# An antibody against a helical patch of HH_1751

A glutamate sits among phenylalanines, a valine and a cysteine on a helix of UPF0102 protein HH_1751 from Helicobacter, the target of this antibody Fv. Every structure and every verdict on binding here comes from computation, not experiment.

Target: MNSRHKGTQAEDFACVFLRECGFEILERNFFARYGEIDIIALKDNVVHFIEVKSGESFEPIYNITPSKIKKLTKAIGFYLFTHKITQAYCLDALIIKNGECELIENITLC

Starting antibody: VH: QVQLQQPGAELVKPGASVKVSCKASGYNLTMYIDYWVKQRPGQGLEWIGRIFPSPNIINYNQKFKGKATLTVDKSSSTAYMQLSSLTSEDSAVYYCAIKILNLYPFPEYWGQGTSVTVSS VL: DIVMTQSQKFMSTSVGDRVSVTCKASQNKDITVAWYQQKPGQSPKALIYSTSLRYSGVPDRFTGSGSGTDFTLTISNVQSEDLAEYFCQQQYGNTLTFGAGTKLELK

A model of the two together, with the target as the first chain:
């Protein structure tokens, strides 16, 4: 099975789930020189930068390493600057396993 | 095959409350959203609200805020709608329906309806 | 809220005819619609989703069409079991609205 095809299906399901949770999808697959942000969405005037993790046998939250978080944080900063975003924002993880979704909000340690 | 079971009828007094159940069963039920719909005799369908059990998000038609309260028991796959402060205007058939997130974008499966009669 | 208007409450037809049930949205929010069939004493049965796609098991004589604010359910070669009430329904955000219904009756 093509890994690109599996990733697309996971992101499509993530967007369906997020919309049903009251999010507005602003952008998908935002590419910056520091990395890619899978989904950018808005809810209650808060901008959510969402990393999608899917798989059958791994522990998805543990696949978002401190190094990945640093890269994502830099990409988020670039997006905020270029889009002149002044709203509150957060970085979330959306875990997809066995057809189920769980959104873990604000995964950066404060 | 997905099935939704509702009680057939409820007879209640004005001013009381009633809690209508909707038990979902079926092979491969995963992520779904439960919807509640009111239909008075000879009238059309009126959306009351919906409940997304995980992550427990509830949306109401503004008209029914304070009238209807939606809950779910995840362990039994049973959704509930409580109607409070009942009046004759609440006499209707109440349907539950579900949408399975990765199948159809609209509610596909409907219960047979619960006839709520409010009489003194 | 988006109001869905089914301007015809009743439509008369004969077996074998082609009939179209219409539904008009009060706003153009790039919505799609669903169509439901309801017979007396029964719950609604889903026919069409996403404006033009049939649910599994729905006969191909039922077709949905439309865009913007104007949506249509067409029943070709009407059968006696198609004599029912038909409702359109839309979702915008997490809010649902239904049309008032159109009853299809024998002439």
């Amino acid at each position: 099975m093509n890994s690109r095809h599996k990733g697309t299906q996971a992101e499509d399901f993530a967007c369906v789930f997020l919309r049903e949770c009251g999010f507005e999808i602003l952008e998908r697959n935002f590419f910056a020189r520091y990395g890619e942000i899978d989904i950018i969405a808005l809810k209650d005037n808060v901008v959510h930068f969402i990393e999608v993790k899917s798989g059958e046998s791994f522990e998805p939250i543990y696949n978002i390493t401190p190094s990945k978080i640093k890269k994502l944080t830099k990409a988020i900063g670039f997006y905020l600057f270029t889009h002149k975003i002044t709203q509150a924002y957060c970085l979330d993880a959306l875990i997809i396993k066995n057809g189920e979704c769980e959104l873990i909000e604000n995964i950066t340690l404060c | 095959q997905v099935q939704l079971q509702q009680p057939g009828a409820e007879l209640v007094k004005p001013g009381a409350s009633v809690k209508v159940s909707c038990k979902a069963s079926g092979y491969n039920l995963t992520m779904y959203i439960d919807y509640w719909v009111k239909q008075r005799p000879g009238q059309g369908l009126e959306w009351i609200g919906r409940i997304f059990p995980s992550p427990n998000i509830i949306n109401y038609n503004q008209k029914f805020k304070g009238k209807a309260t939606l809950t779910v028991d995840k362990s039994s796959s049973t959704a509930y709608m409580q109607l409070s402060s009942l009046t004759s205007e609440d006499s209707a058939v109440y349907y539950c329906a579900i949408k399975i997130l990765n199948l159809y974008p609209f509610p596909e499966y409907w219960g047979q309806g619960t006839s709520v009669t409010v009489s003194s | 809220d988006i109001v869905m208007t089914q301007s015809q409450k009743f439509m008369s037809t004969s077996v074998g005819d082609r009939v179209s049930v219409t539904c008009k949205a009060s706003q153009n929010k790039d919505i799609t619609v669903a169509w439901y069939q309801q017979k007396p004493g029964q719950s609604p049965k889903a026919l069409i989703y996403s404006t033009s796609l049939r649910y599994s098991g729905v006969p191909d004589r039922f077709t949905g069409s439309g865009s913007g604010t104007d949506f249509t359910l067409t029943i070709s070669n009407v059968q006696s079991e198609d004599l029912a009430e038909y409702f359109c329904q839309q979702q915008y955000g997490n809010t649902l609205t239904f049309g008032a219904g159109t009853k299809l009756e024998l002439k």

Residues are numbered sequentially along each chain, not by an antibody scheme. Antibody residues are marked heavy-chain or light-chain. Each step modifies the running best, initially the starting antibody, and is compared with it.

## Step 1

What does heavy-chain Arg50→Tyr/Phe52→Arg do in CDR-H2?

Result: Predicted binding is far weaker, and the pair is dropped. Heavy-chain Arg50 originally forms a salt bridge with target Glu20 and hydrogen-bonds to its backbone, while heavy-chain Phe52 lies against target Phe17, Glu20 and Cys21. The variant cannot be placed reliably. Relocating the charge probably sacrifices both ion pairing and aromatic packing.

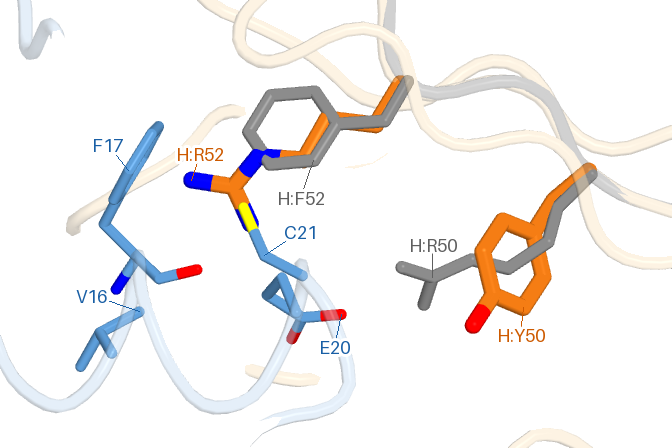
Heavy-chain Arg50→Tyr/Phe52→Arg, overlaid on the earlier pose near target Phe17, Glu20 and Cys21, with old side chains gray, new ones orange and target residues blue. Dashes in these pictures mark polar contacts in a single prediction; the text follows the consensus of the predictions, so the two can differ.

## Step 2

How does light-chain Tyr92→Asn/Asn94→Pro fare in CDR-L3?

Result: The modelled interaction gets stronger, and both substitutions are kept. Light-chain Asn94 only grazes target Arg19, Glu20 and Gly22, and neither new residue makes a lasting contact. Proline might stiffen the loop, but the contacts do not explain the gain.

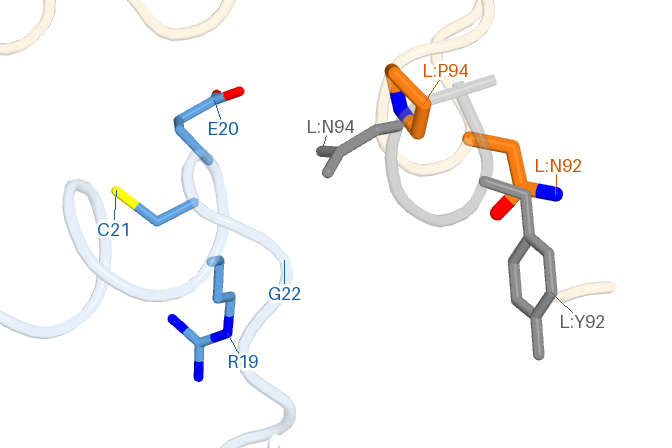
Light-chain Tyr92→Asn/Asn94→Pro near target Arg19, Glu20 and Gly22.

## Step 3

What follows from heavy-chain Lys99→Ser/Asn102→Leu in CDR-H3?

Result: The variant is predicted to bind far worse and is discarded. Its placement is uncertain. In the running best, heavy-chain Lys99 pairs with target Glu20 and heavy-chain Asn102 touches target Phe13. Serine is short and neutral, making the lost salt bridge a plausible, though not isolated, cause.

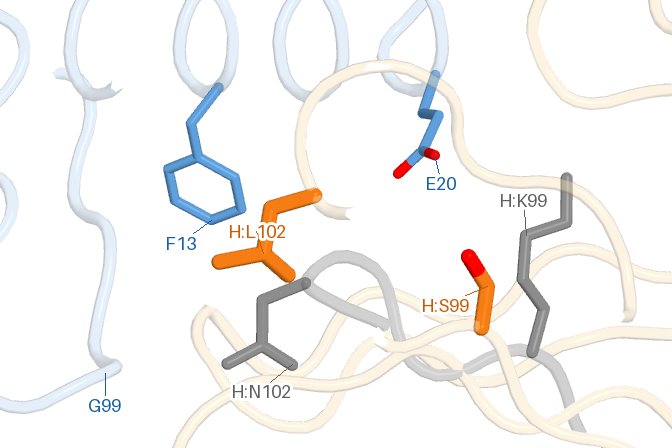
Heavy-chain Lys99→Ser/Asn102→Leu with target Phe13, Glu20 and Gly99.

## Step 4

What is the effect of heavy-chain Phe52→Met/Leu101→Gly?

Result: Predicted binding is much weaker, so neither stays. No dependable complex emerges. Heavy-chain Leu101 normally covers target Phe13, Val16, Phe17 and Glu20, adjoining the patch under heavy-chain Phe52. Removing one side chain and replacing a ring with a flexible one probably strips away nonpolar packing.

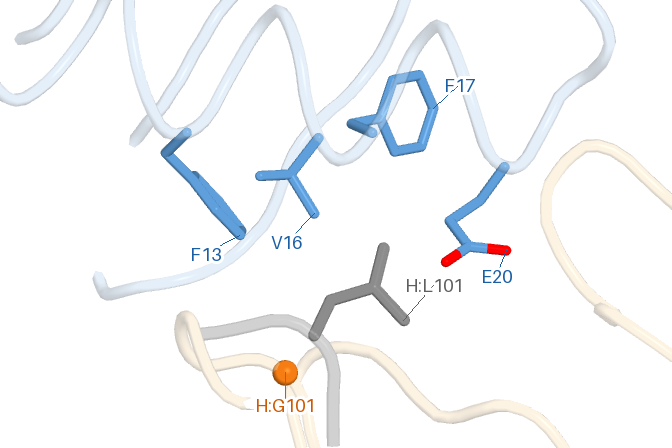
Heavy-chain Leu101→Gly, overlaid on the earlier pose beside target Phe13, Val16, Phe17 and Glu20.

## Step 5

What does heavy-chain Pro55→Gln change in CDR-H2?

Result: This design is predicted to bind better and becomes the running best. Proline touches target Cys21 here, whereas glutamine also reaches target Phe17. Heavy-chain Thr30 gains a hydrogen bond to target Glu100. A longer side chain and freer backbone may let the loop settle more closely.

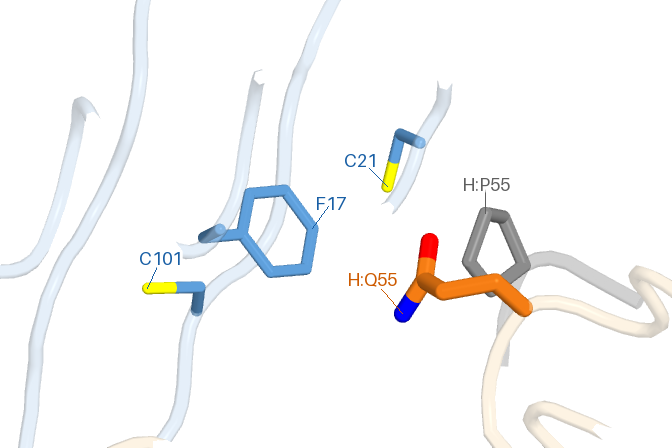
Heavy-chain Pro55→Gln with target Phe17, Cys21 and Cys101.

## Step 6

How does heavy-chain Met31→Leu/Ile57→Val, in CDR-H1 and CDR-H2, compare?

Result: The modelled interaction gets far weaker, and the pair is set aside. Heavy-chain Met31 rests on target Phe17 and Glu100; leucine keeps Phe17 and trades Glu100 for Phe13, Gly99 and Cys101. Heavy-chain Ile57 touches target Cys21, but the shorter valine merely brushes Glu20. The new contacts evidently do not compensate.

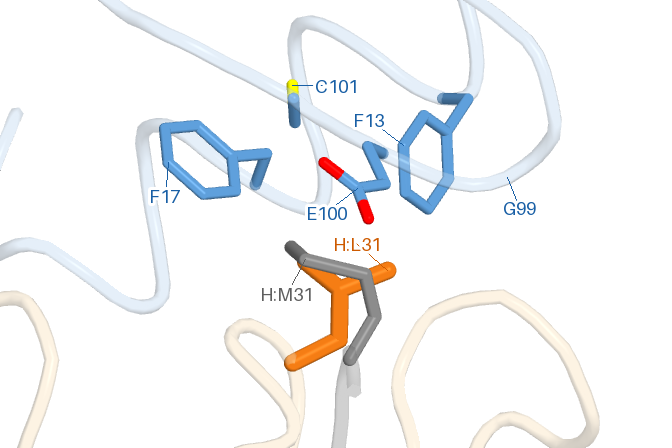
Heavy-chain Met31→Leu among target Phe13, Phe17, Gly99, Glu100 and Cys101.

## Step 7

What happens when heavy-chain Ile57→Val accompanies light-chain Ile31→Arg in CDR-L1?

Result: Predicted binding is weaker, leaving the running best unchanged. Valine again misses target Cys21, and light-chain position 31 has no lasting contact before or after. Heavy-chain Met31 gains target Phe13, but heavy-chain Thr30 loses its hydrogen bond. Isoleucine's extra carbon may matter, though either substitution could be responsible.

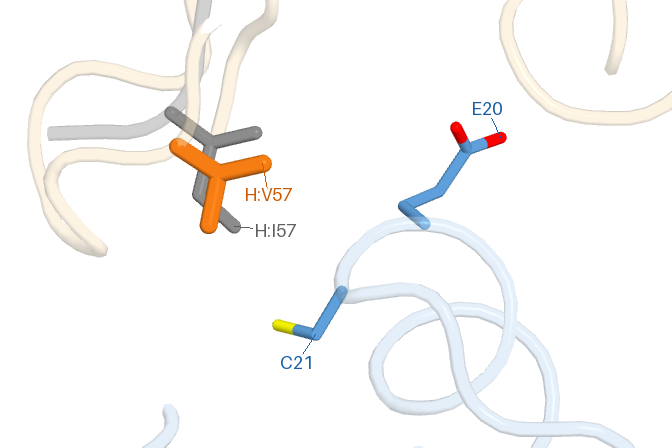
Heavy-chain Ile57→Val near target Glu20 and Cys21.

## Step 8

What does light-chain Gln91→Asn do on its own in CDR-L3?

Result: The antibody is predicted to bind much worse, so glutamine stays. Light-chain Gln91 only skims target Glu20, yet shortening it by one methylene leaves no trustworthy pose. The amide's reach may matter, but so faint a contact hardly explains the size of the loss.

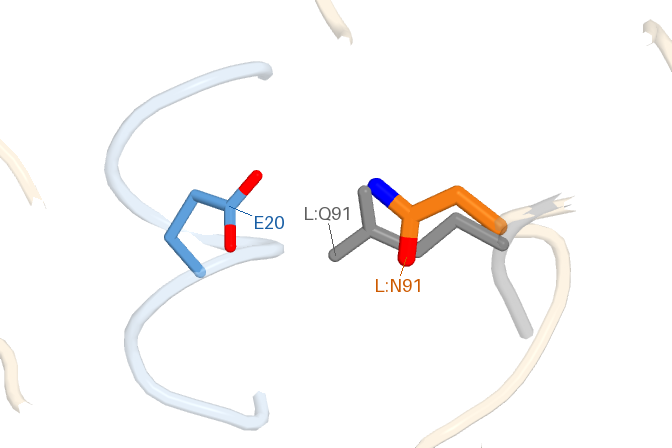
Light-chain Gln91→Asn, overlaid on the earlier pose near target Glu20.

## Step 9

How does heavy-chain Ile33→Val with light-chain Thr32→Gly fare?

Result: Predicted binding is stronger, and both are carried forward. Valine preserves the CDR-H1 contact with target Glu20, while light-chain position 32 stays off the target. Heavy-chain Tyr35 gains a hydrogen bond to Glu20, heavy-chain Met31 and Leu101 pick up target Phe13, and heavy-chain Thr30 loses its hydrogen bond to target Glu100. Smaller side chains may make room for a closer fit.

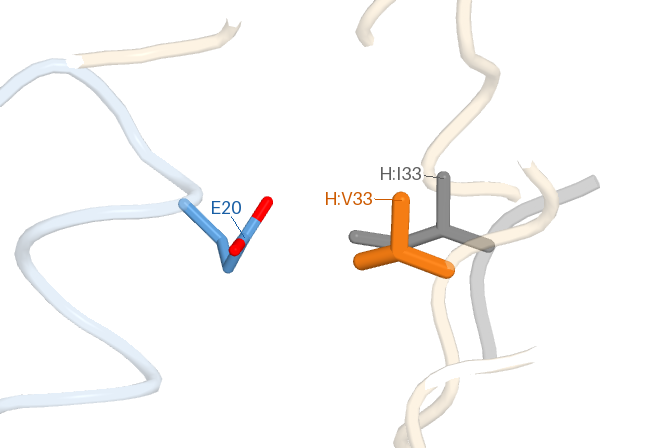
Heavy-chain Ile33→Val beside target Glu20.

## Step 10

What comes of heavy-chain Met31→Leu with light-chain Gln91→Asn?

Result: The modelled interaction gets much weaker, and neither is kept. The binding geometry becomes uncertain. In the running best, heavy-chain Met31 meets target Phe13, Phe17 and Glu100, and light-chain Gln91 now hydrogen-bonds to target Glu20. Asparagine may fall short of that bond; given step 8, leucine need not be the cause.

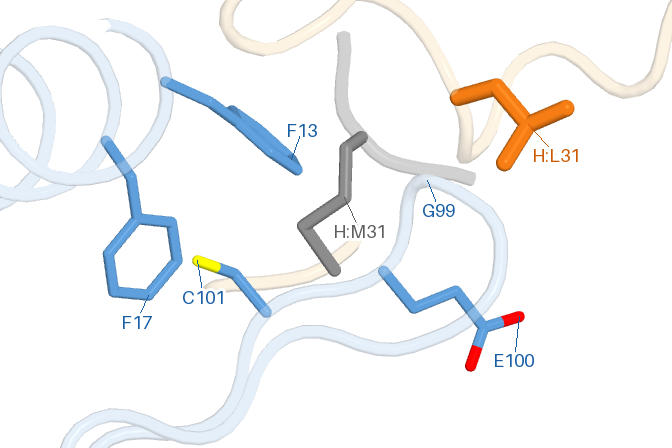
Heavy-chain Met31→Leu, overlaid on the earlier pose near target Phe13, Phe17 and Glu100.

## Step 11

What about heavy-chain Asn102→Arg with light-chain Gln91→Asn?

Result: This pair is predicted to bind far worse and is dropped. The substitutions replace residues that touch target Phe13 and hydrogen-bond to target Glu20, respectively, and no reliable arrangement is found. Since the light-chain substitution is damaging alone, this says little about the arginine.

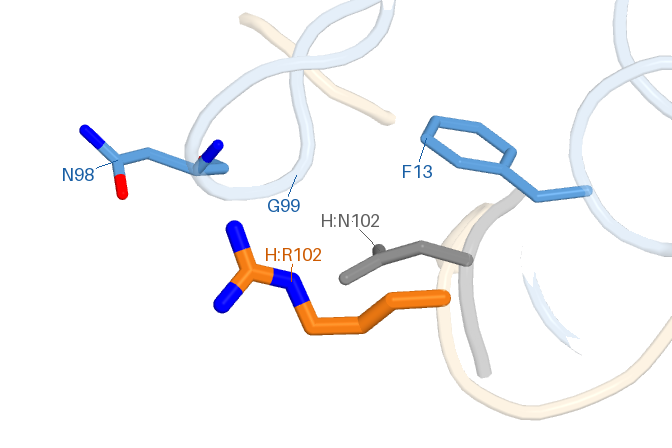
Heavy-chain Asn102→Arg, overlaid on the earlier pose near target Phe13, Asn98 and Gly99.

## Step 12

What does light-chain Ile31→Arg do alone?

Result: Predicted binding is far weaker, so isoleucine remains. It makes no lasting target contact, whereas arginine presses against target Arg19. Repulsion between the positive charges is a likely cause here, although that encounter is absent in step 7.

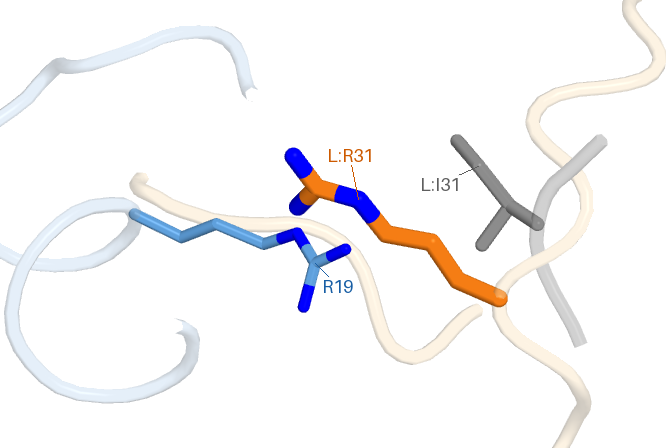
Light-chain Ile31→Arg beside target Arg19.

## Step 13

How does heavy-chain Asn28→Thr/Asn56→Gly affect the complex?

Result: The modelled interaction gets far weaker, and the pair is discarded. Neither position, in CDR-H1 and CDR-H2 respectively, holds the target before or after. The antibody nevertheless shifts, and heavy-chain Thr30 loses its packing against target Glu100. Altered loop shape is possible, but direct contacts offer no explanation.

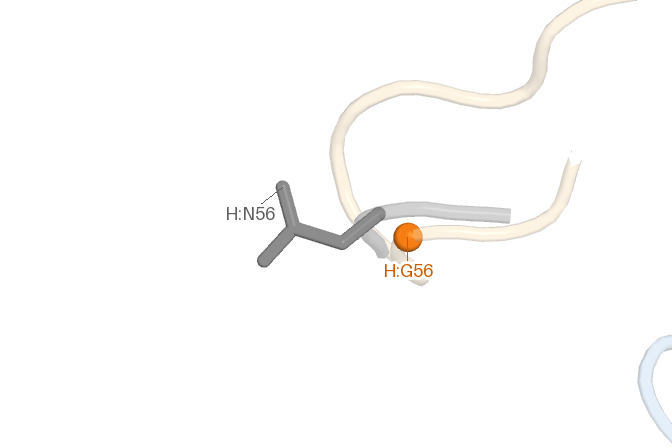
Heavy-chain Asn56→Gly, with the old binder overlaid on the new pose and no target residue close enough to draw.

## Step 14

What follows from heavy-chain Tyr35→Leu/Arg50→Gln?

Result: The variant is predicted to bind much worse and is not kept. Its position on the target is unresolved. Both original residues engage target Glu20. Leucine cannot supply tyrosine's hydrogen bond, nor glutamine arginine's salt bridge, so the carboxylate is probably left short of partners.

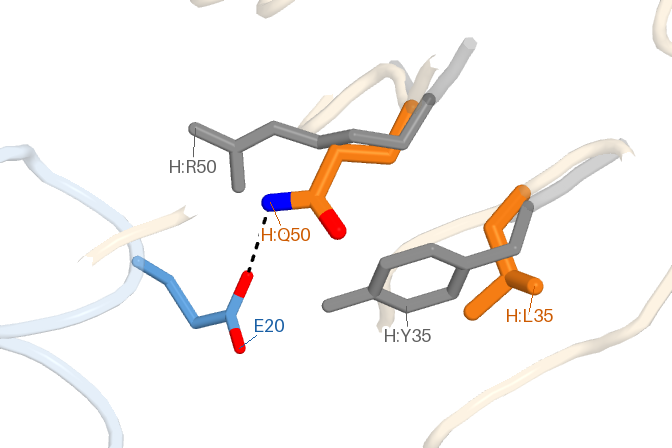
Heavy-chain Tyr35→Leu/Arg50→Gln around target Glu20.

## Step 15

What is the effect of heavy-chain Phe52→Pro/Ile57→Ser?

Result: Predicted binding is much weaker, and the running best stands. No convincing complex forms. Both original side chains cover target Cys21, with phenylalanine extending over Phe17 and Glu20. Proline and serine probably leave this largely nonpolar patch exposed, and proline may also distort CDR-H2.

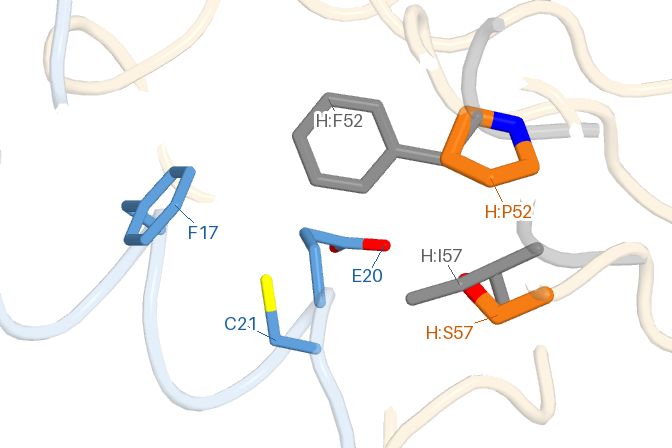
Heavy-chain Phe52→Pro/Ile57→Ser, overlaid on the earlier pose near target Phe17, Glu20 and Cys21.

## Step 16

How does heavy-chain Asn102→Arg/Tyr104→Asn fare in CDR-H3?

Result: The modelled interaction gets stronger, and both are kept. The pose shifts, and heavy-chain position 102 exchanges target Phe13 for Gly99 and Glu100. Heavy-chain Asn104 grazes target Gln9, where tyrosine had no lasting contact. Heavy-chain Leu103 gains target Gln9 and Phe13, and heavy-chain Arg50 adds packing against Glu20. Meanwhile heavy-chain Thr30 and Met31 leave target Glu100, and Met31 leaves Phe13. The gain may reflect a repositioned loop and belongs to neither substitution alone.

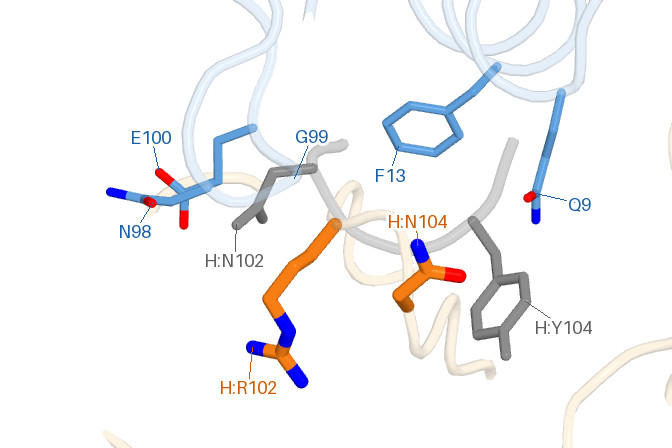
Heavy-chain Asn102→Arg/Tyr104→Asn near target Gln9, Phe13, Gly99 and Glu100, with the old binder overlaid on the new pose.

## The overall best

The step 16 design has a confidently modelled interface and is predicted to bind far better than the start. It carries heavy-chain Ile33→Val/Pro55→Gln/Asn102→Arg/Tyr104→Asn and light-chain Thr32→Gly/Tyr92→Asn/Asn94→Pro.

Final antibody: VH: QVQLQQPGAELVKPGASVKVSCKASGYNLTMYVDYWVKQRPGQGLEWIGRIFPSQNIINYNQKFKGKATLTVDKSSSTAYMQLSSLTSEDSAVYYCAIKILRLNPFPEYWGQGTSVTVSS VL: DIVMTQSQKFMSTSVGDRVSVTCKASQNKDIGVAWYQQKPGQSPKALIYSTSLRYSGVPDRFTGSGSGTDFTLTISNVQSEDLAEYFCQQQNGPTLTFGAGTKLELK

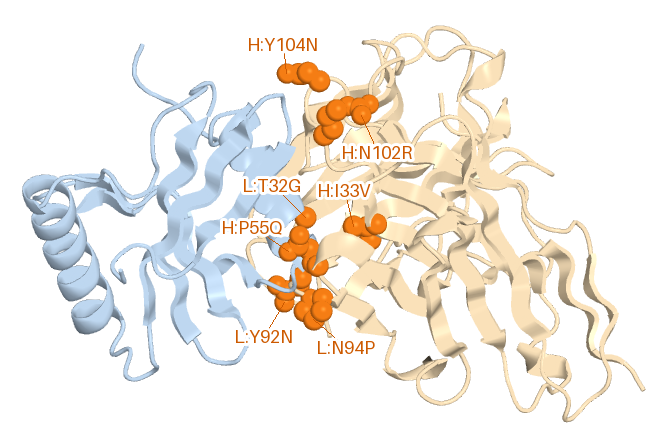
The whole final complex, target pale blue and binder pale orange, with side chains that differ from the start as orange spheres.

## What this target wants

The predictions favor surrounding target Glu20 with positive charges, from heavy-chain Arg50 and Lys99, and a hydrogen-bond donor, heavy-chain Tyr35, with a compact heavy-chain Val33 alongside.

They also favor substantial nonpolar side chains along the helix. Heavy-chain Met31, Phe52 and Ile57 cover target Phe17 and Cys21, heavy-chain Leu101 flanks Glu20, and heavy-chain Leu103 and Phe106 meet Phe13. At the rim, heavy-chain Arg102 lies against target Gly99 and Glu100. Light-chain Asp30 pairs with target Arg19 and Arg28, and light-chain Lys29 with target Glu24, although no step tests these pairings.

The clearest things to avoid, each tested alone, are shortening light-chain Gln91, which ends up against target Arg19, and putting arginine at light-chain position 31 near that same positive charge. On the evidence of paired substitutions, the predictions also disfavor removing Glu20's polar partners or shrinking heavy-chain Phe52, Ile57 and Leu101.